Designing a minibinder against a Dysgonomonas STAS-like protein

Target, a STAS-like domain-containing protein from Dysgonomonas, possibly one domain of it: MKISNIIKSNLAITYQQGEKVRDRIIKKLYHGKRATVDCGGLICMTTHFLYPITDLVLLYPKEYLEKHIRFTNISKSNADLLRRCIDNTLKLKESDT

Starting binder, 88 residues: MEFKITSEPIKDGKGFVKKITVTADGYTVEFYIFEDNNAVIYAYAKDSEETIDNVANFNGEIDDEIILKVAKVLIEDLKEIIKEKEKQ

The site centred on target residues 43 to 48. The binder's fifth strand and following loop paired with this stretch through backbone hydrogen bonds at Ile43, Met45 and Thr47, while its helix lay against target Leu11, Ile13 and Thr14. All structures and binding effects here were computational predictions, and none was measured. Every swap was in the binder, and each variant was compared with the best so far, the working design.

Swapping asparagine 54 to serine, valine 55 to histidine and phenylalanine 58 to tryptophan ranked far worse. The shorter Ser54 lost asparagine's hydrogen bond and packing with target Thr46. His55 leaned on target Leu81 instead of Thr47, while Trp58 stayed on Cys44.

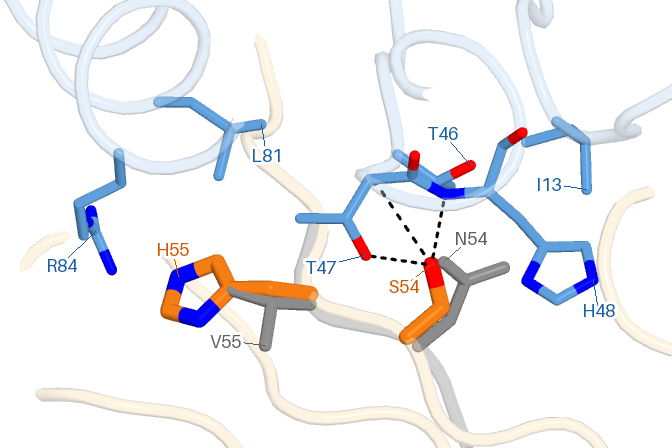
Asparagine 54 to serine and valine 55 to histidine near target Thr46, Thr47 and His48, with old side chains gray, new ones orange and target residues blue. Only one of the repeated predictions is pictured each time, with dashes for its possible hydrogen bonds; the text goes by what most predictions agree on, which may be fewer bonds.

With alanine 56 to leucine and asparagine 59 to leucine, the design ranked far worse. No reliable binding pose emerged. Ala56 had rested against target Thr46 and Asn59 had paired with Ile43, so added bulk may have disturbed the strand pairing.

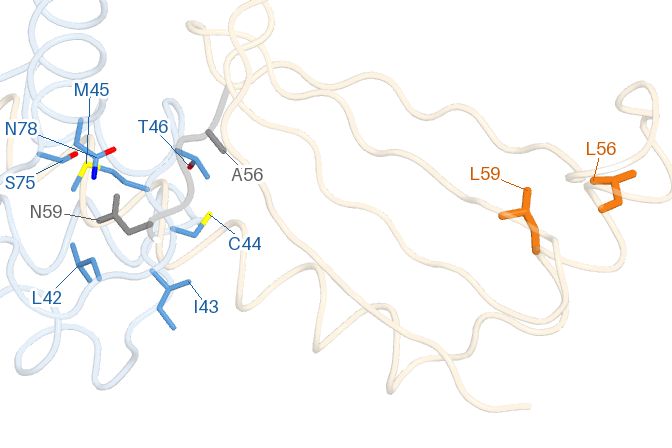
Alanine 56 to leucine and asparagine 59 to leucine, laid onto the earlier pose beside target Ile43 and Thr46.

Valine 55 to aspartate with isoleucine 66 to leucine ranked better and became the working design. Asp55 kept valine's hydrogen bonds and packing with target Thr47, and Leu66 still covered Ile43. No new contact explained the gain, although a negative charge near target Arg84 may have helped.

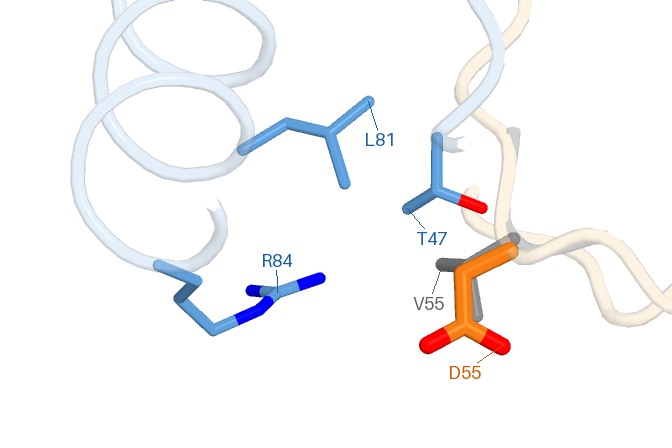
Valine 55 to aspartate near target Thr47, Leu81 and Arg84.

The next variant combined asparagine 54 to tyrosine, aspartate 55 to tyrosine, leucine 66 to isoleucine and valine 70 to leucine, and ranked far worse. Tyr54 gave up all of asparagine's hydrogen bonds and touched only target His48, though Tyr55 held on to Thr47. The helix also loosened, with Ile66 merely grazing target Ile43 and Leu70 leaving Leu11.

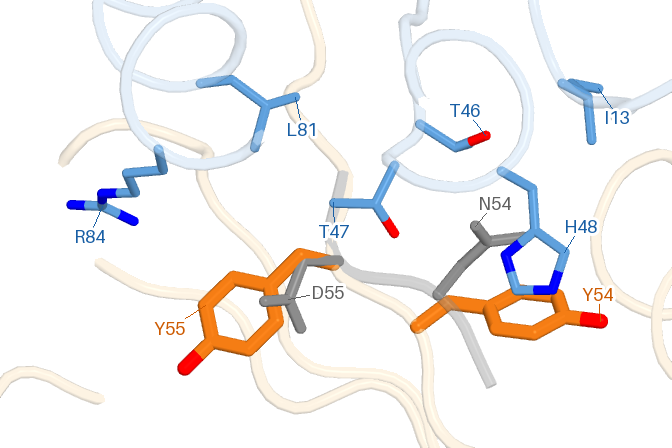
Asparagine 54 to tyrosine and aspartate 55 to tyrosine beside target Thr46, Thr47 and His48.

Asparagine 54 to glutamine plus lysine 85 to leucine left the ranking about level and was not kept. The longer amide traded a hydrogen bond to target Thr47 for one to the Ile13 backbone, retaining Thr46 and His48. Position 85 stayed clear of the target.

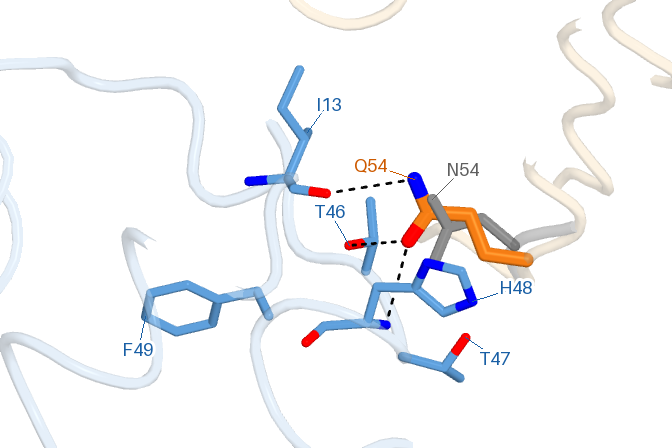
Asparagine 54 to glutamine among target Ile13, Thr46 and His48.

Aspartate 12 to serine, tyrosine 42 to lysine, glutamate 49 to proline and asparagine 54 to glutamine together ranked better, and all were carried forward. Gln54 again reached the target's Ile13 backbone, and binder Lys69 gained contact with target Leu11. Since the glutamine had brought no gain in the previous variant, the other three swaps, none in steady contact with the target, may have helped through the binder's fold.

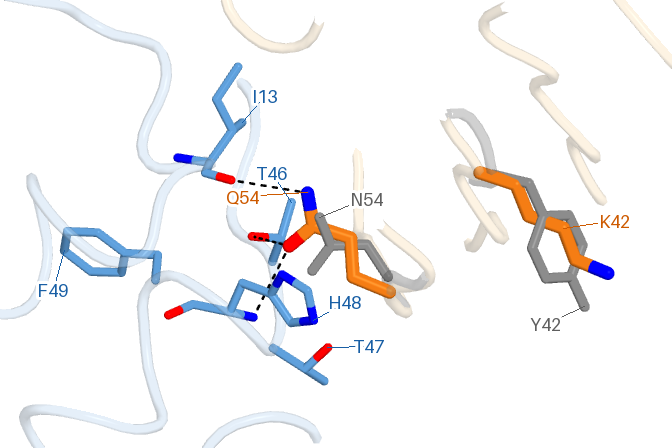
Asparagine 54 to glutamine and tyrosine 42 to lysine, with target Ile13, Thr46 and His48.

Glutamate 2 to asparagine and lysine 14 to glutamate made no real difference to the ranking and were set aside. Neither loop position had a lasting target contact, before or after.

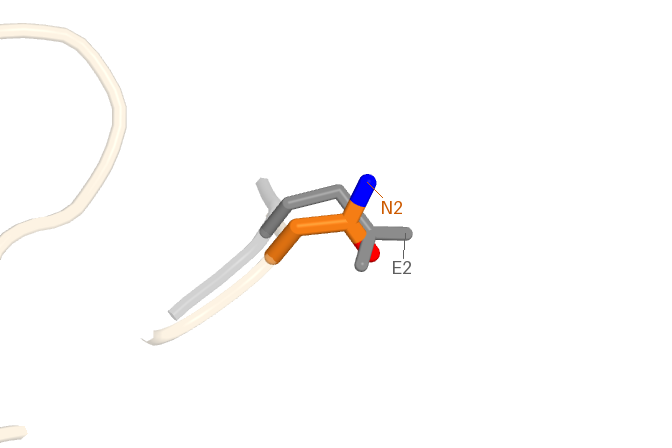
Glutamate 2 to asparagine, with no target residue near enough to draw.

A variant with phenylalanine 3 to methionine, threonine 51 to isoleucine and valine 73 to isoleucine ranked about the same, so the working design stood. The first two lay off the interface. Ile73 added target Leu11 to its contact with Ile13, but the extra hydrophobic packing brought no evident benefit.

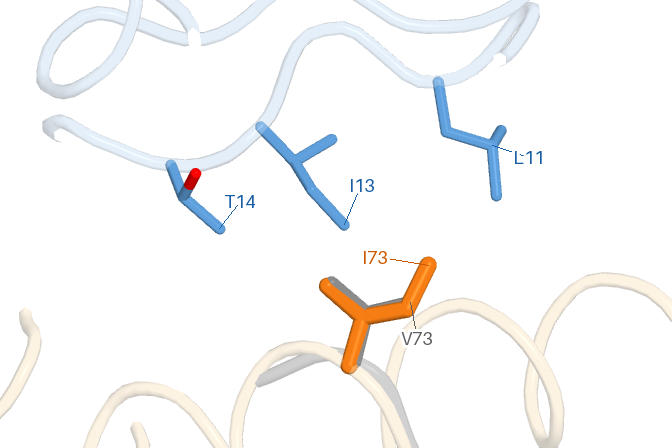
Valine 73 to isoleucine beside target Leu11, Ile13 and Thr14.

Glutamine 54 to tyrosine, paired with valine 73 to tyrosine, ranked far worse. Tyr54 hydrogen-bonded to target His48 but lost Thr46 and the Ile13 backbone, and binder Asp53 lost its own bond to His48. Tyr73 spread across target Leu11, Ile13 and Thr14, yet broader contact apparently could not replace the polar network.

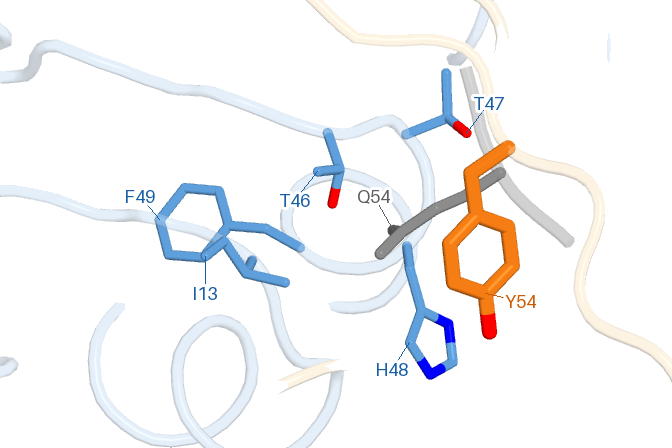
Glutamine 54 to tyrosine near target Ile13, Thr46 and His48.

Changing isoleucine 52 to histidine, asparagine 57 to glutamate and lysine 69 to serine ranked worse. Each gave something up. His52 only brushed target His48, Glu57 lost the hydrogen bond to target Asn78, and the short Ser69 hardly reached target Leu11.

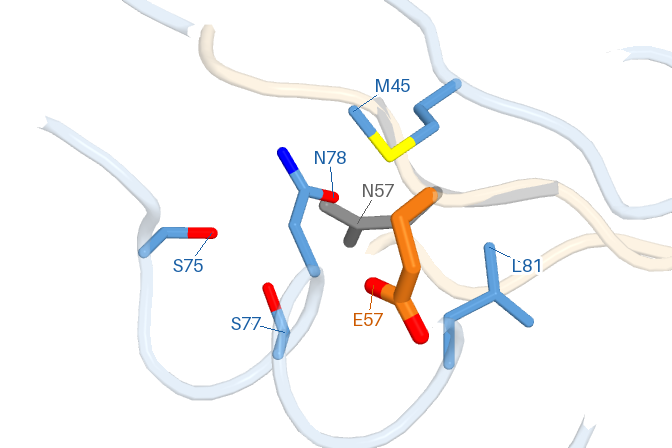
Asparagine 57 to glutamate near target Met45, Ser77 and Asn78.

Glutamate 2 to asparagine, phenylalanine 34 to lysine and asparagine 57 to tyrosine ranked better, giving a new working design. Tyr57 kept the backbone pairing with target Met45 and the packing on Ser77, but dropped the bond to Asn78, which was therefore dispensable. The other two positions lay away from the target, and the contacts did not explain the improvement.

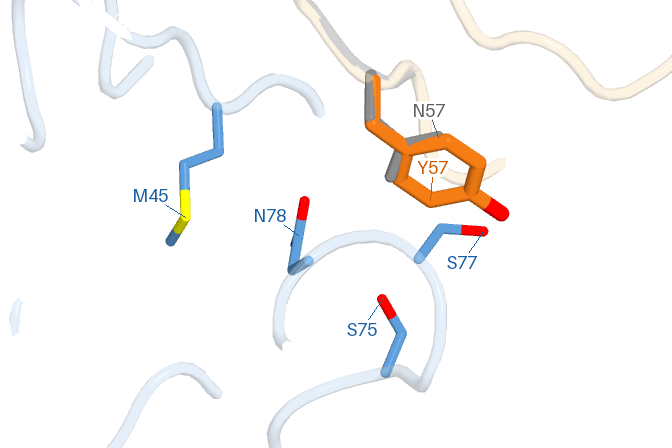
Asparagine 57 to tyrosine near target Met45, Ser77 and Asn78.

When glutamine 54 to histidine joined tyrosine 57 to phenylalanine, phenylalanine 58 to tyrosine and valine 73 to tyrosine, the variant ranked far worse. Positions 57 and 58 kept their contacts, and Tyr73 again spread along the target loop. His54 bonded to target Thr47 and His48 but abandoned Thr46 and Ile13, while binder Asp53 lost His48. A ring at 54 seemed a poor substitute for the flexible amide.

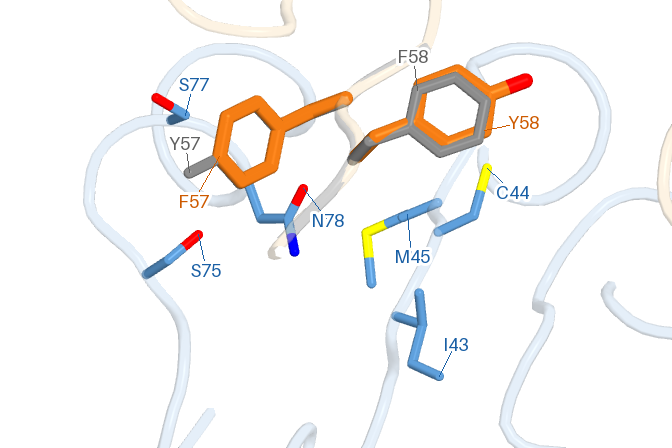
Tyrosine 57 to phenylalanine and phenylalanine 58 to tyrosine near target Cys44, Met45 and Ser77.

Isoleucine 52 to leucine with aspartate 77 to glutamate ranked worse. Leu52 still lay on target His48, and the longer Glu77 added a hydrogen bond to the target's Tyr15 backbone. However, binder Gln54 and Leu74 both lost target Ile13, suggesting that the new reach came at the expense of the existing fit.

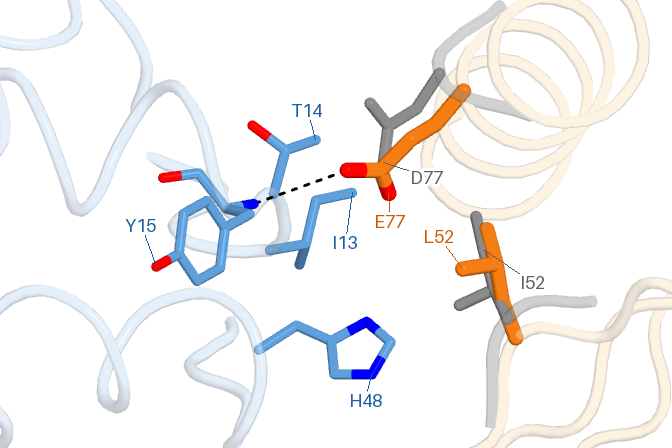
Isoleucine 52 to leucine and aspartate 77 to glutamate near target Thr14, Tyr15 and His48.

Aspartate 55 to leucine, alanine 56 to tryptophan and leucine 66 to tyrosine ranked far worse. The binder could not be placed with confidence. In the working design Asp55 had by now formed a salt bridge with target Arg84, which leucine could not make, and the rings may have crowded target Thr46 and Ile43.

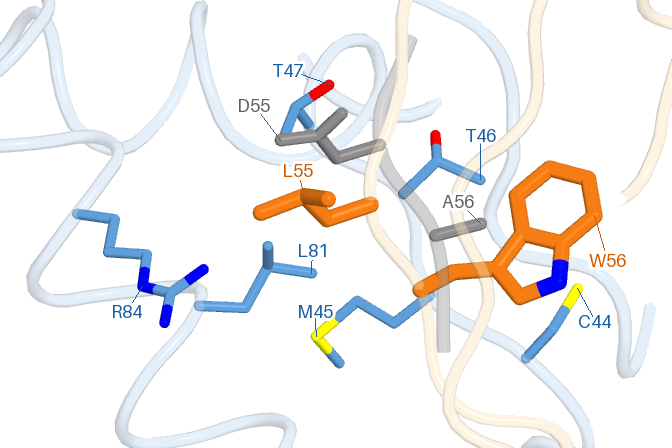
Aspartate 55 to leucine and alanine 56 to tryptophan near target Thr46, Thr47 and Arg84.

The pairing of isoleucine 52 to valine and tyrosine 57 to asparagine ranked worse. Asn57 regained its hydrogen bond to target Asn78 and added one to the Ser77 backbone, while the shorter Val52 scarcely met target His48. The lost nonpolar surface may have outweighed both bonds.

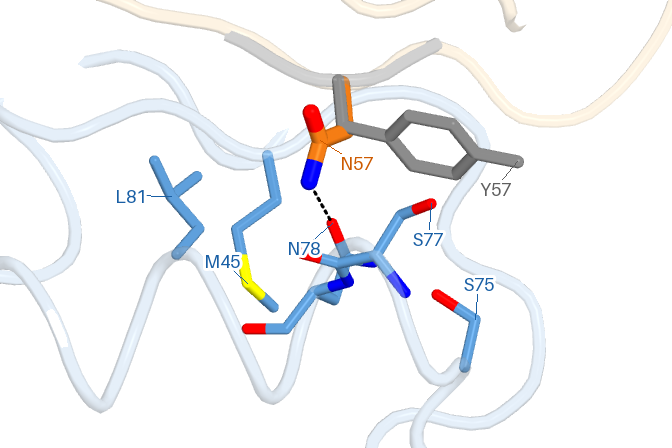
Tyrosine 57 to asparagine near target Met45, Ser77 and Asn78.

Aspartate 55 to glutamine, valine 73 to leucine, leucine 74 to phenylalanine and aspartate 77 to tyrosine ranked far worse. Gln55 replaced the salt bridge to target Arg84 with a neutral hydrogen bond. Leu73 and Phe74 stayed on target Ile13, and Tyr77 bonded to target residues 14 to 16. Meanwhile binder Asp53 lost His48 and Gln54 lost Ile13, so the bulkier helix face may have displaced the strand.

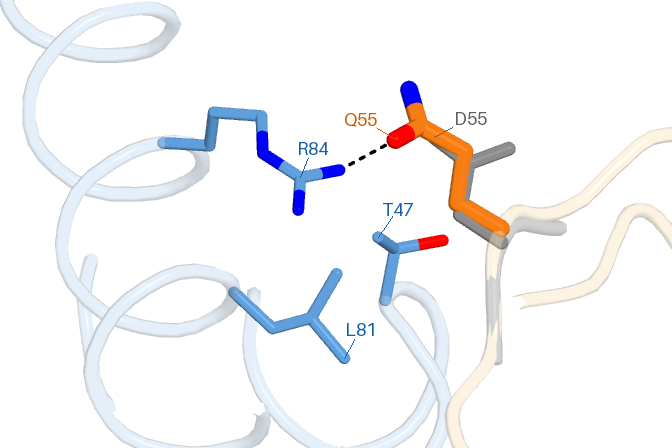
Aspartate 55 to glutamine near target Thr47, Leu81 and Arg84.

With aspartate 53 to leucine, alanine 56 to isoleucine and lysine 69 to phenylalanine, the variant ranked far worse. Leu53 lost hold of target His48. Ile56 extended to target Cys44 and Phe69 covered Leu11 and Ile13, but binder Gln54 lost its Ile13 bond and its packing on Thr46, perhaps pushed aside by the added bulk.

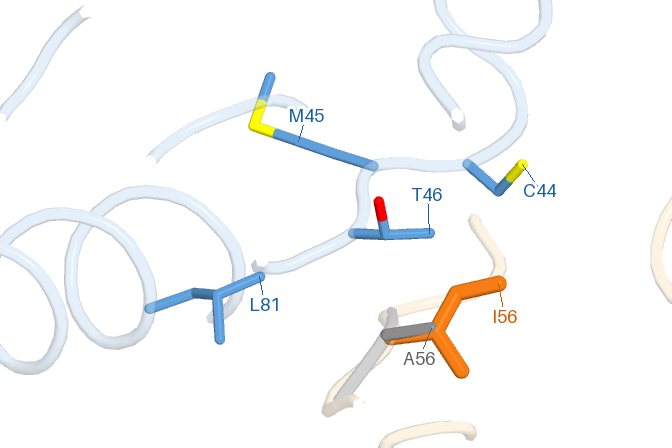
Alanine 56 to isoleucine beside target Cys44, Met45 and Thr46.

Aspartate 53 to glutamate together with phenylalanine 58 to lysine ranked far worse. Glu53 kept its backbone bond to target His48. Lys58 moved from target Cys44 to Ile43, and the backbone pairing at Met45 and Ile43 disappeared, suggesting that the aromatic ring had held this end of the strand down.

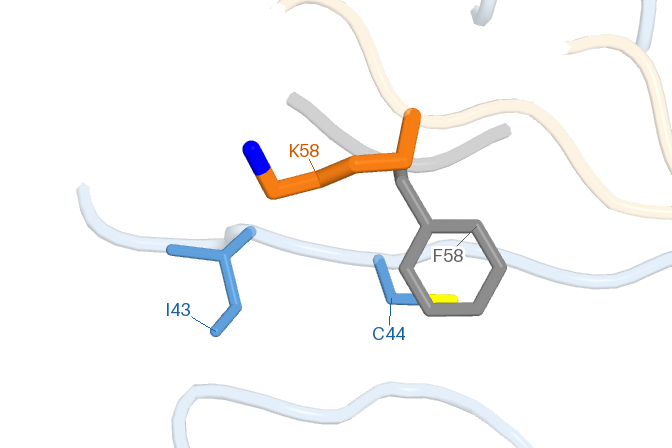
Phenylalanine 58 to lysine beside target Ile43 and Cys44.

The best design overall ranked far better than the start and had a confidently predicted interface. It carried Asn2, Ser12, Lys34, Lys42, Pro49, Gln54, Asp55, Tyr57 and Leu66.

Final binder: MNFKITSEPIKSGKGFVKKITVTADGYTVEFYIKEDNNAVIKAYAKDSPETIDQDAYFNGEIDDELILKVAKVLIEDLKEIIKEKEKQ

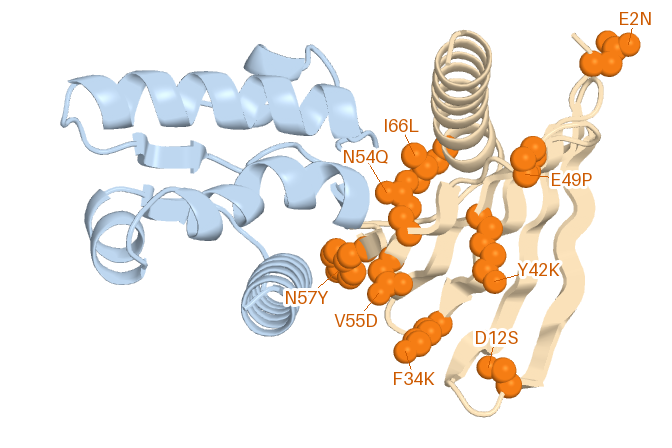
The whole final complex, with the target pale blue, the binder pale orange and side chains that differ from the start as orange spheres.

Because swaps always came in groups, the preferences at single positions remained inferences. The predictions favored, above all, intact backbone pairing from binder 55, 57 and 59 to target Thr47, Met45 and Ile43. Along that strand they favored Ile52 and Asp53 at target His48, an amide at 54 bonding to Thr46 and His48, aspartate at 55 facing Arg84, a small alanine at 56 against Thr46, tyrosine at 57 on Ser77 and phenylalanine at 58 on Cys44. On the helix they favored modest aliphatic side chains, with Leu66 on target Ile43 and Val70, Val73 and Leu74 around Ile13, plus a short Asp77 at Thr14. They argued against rings or serine at 54, anything bulky at 56, losing the charge at 55 or the ring at 58, and enlarging the helix face to win contacts at the strand's expense.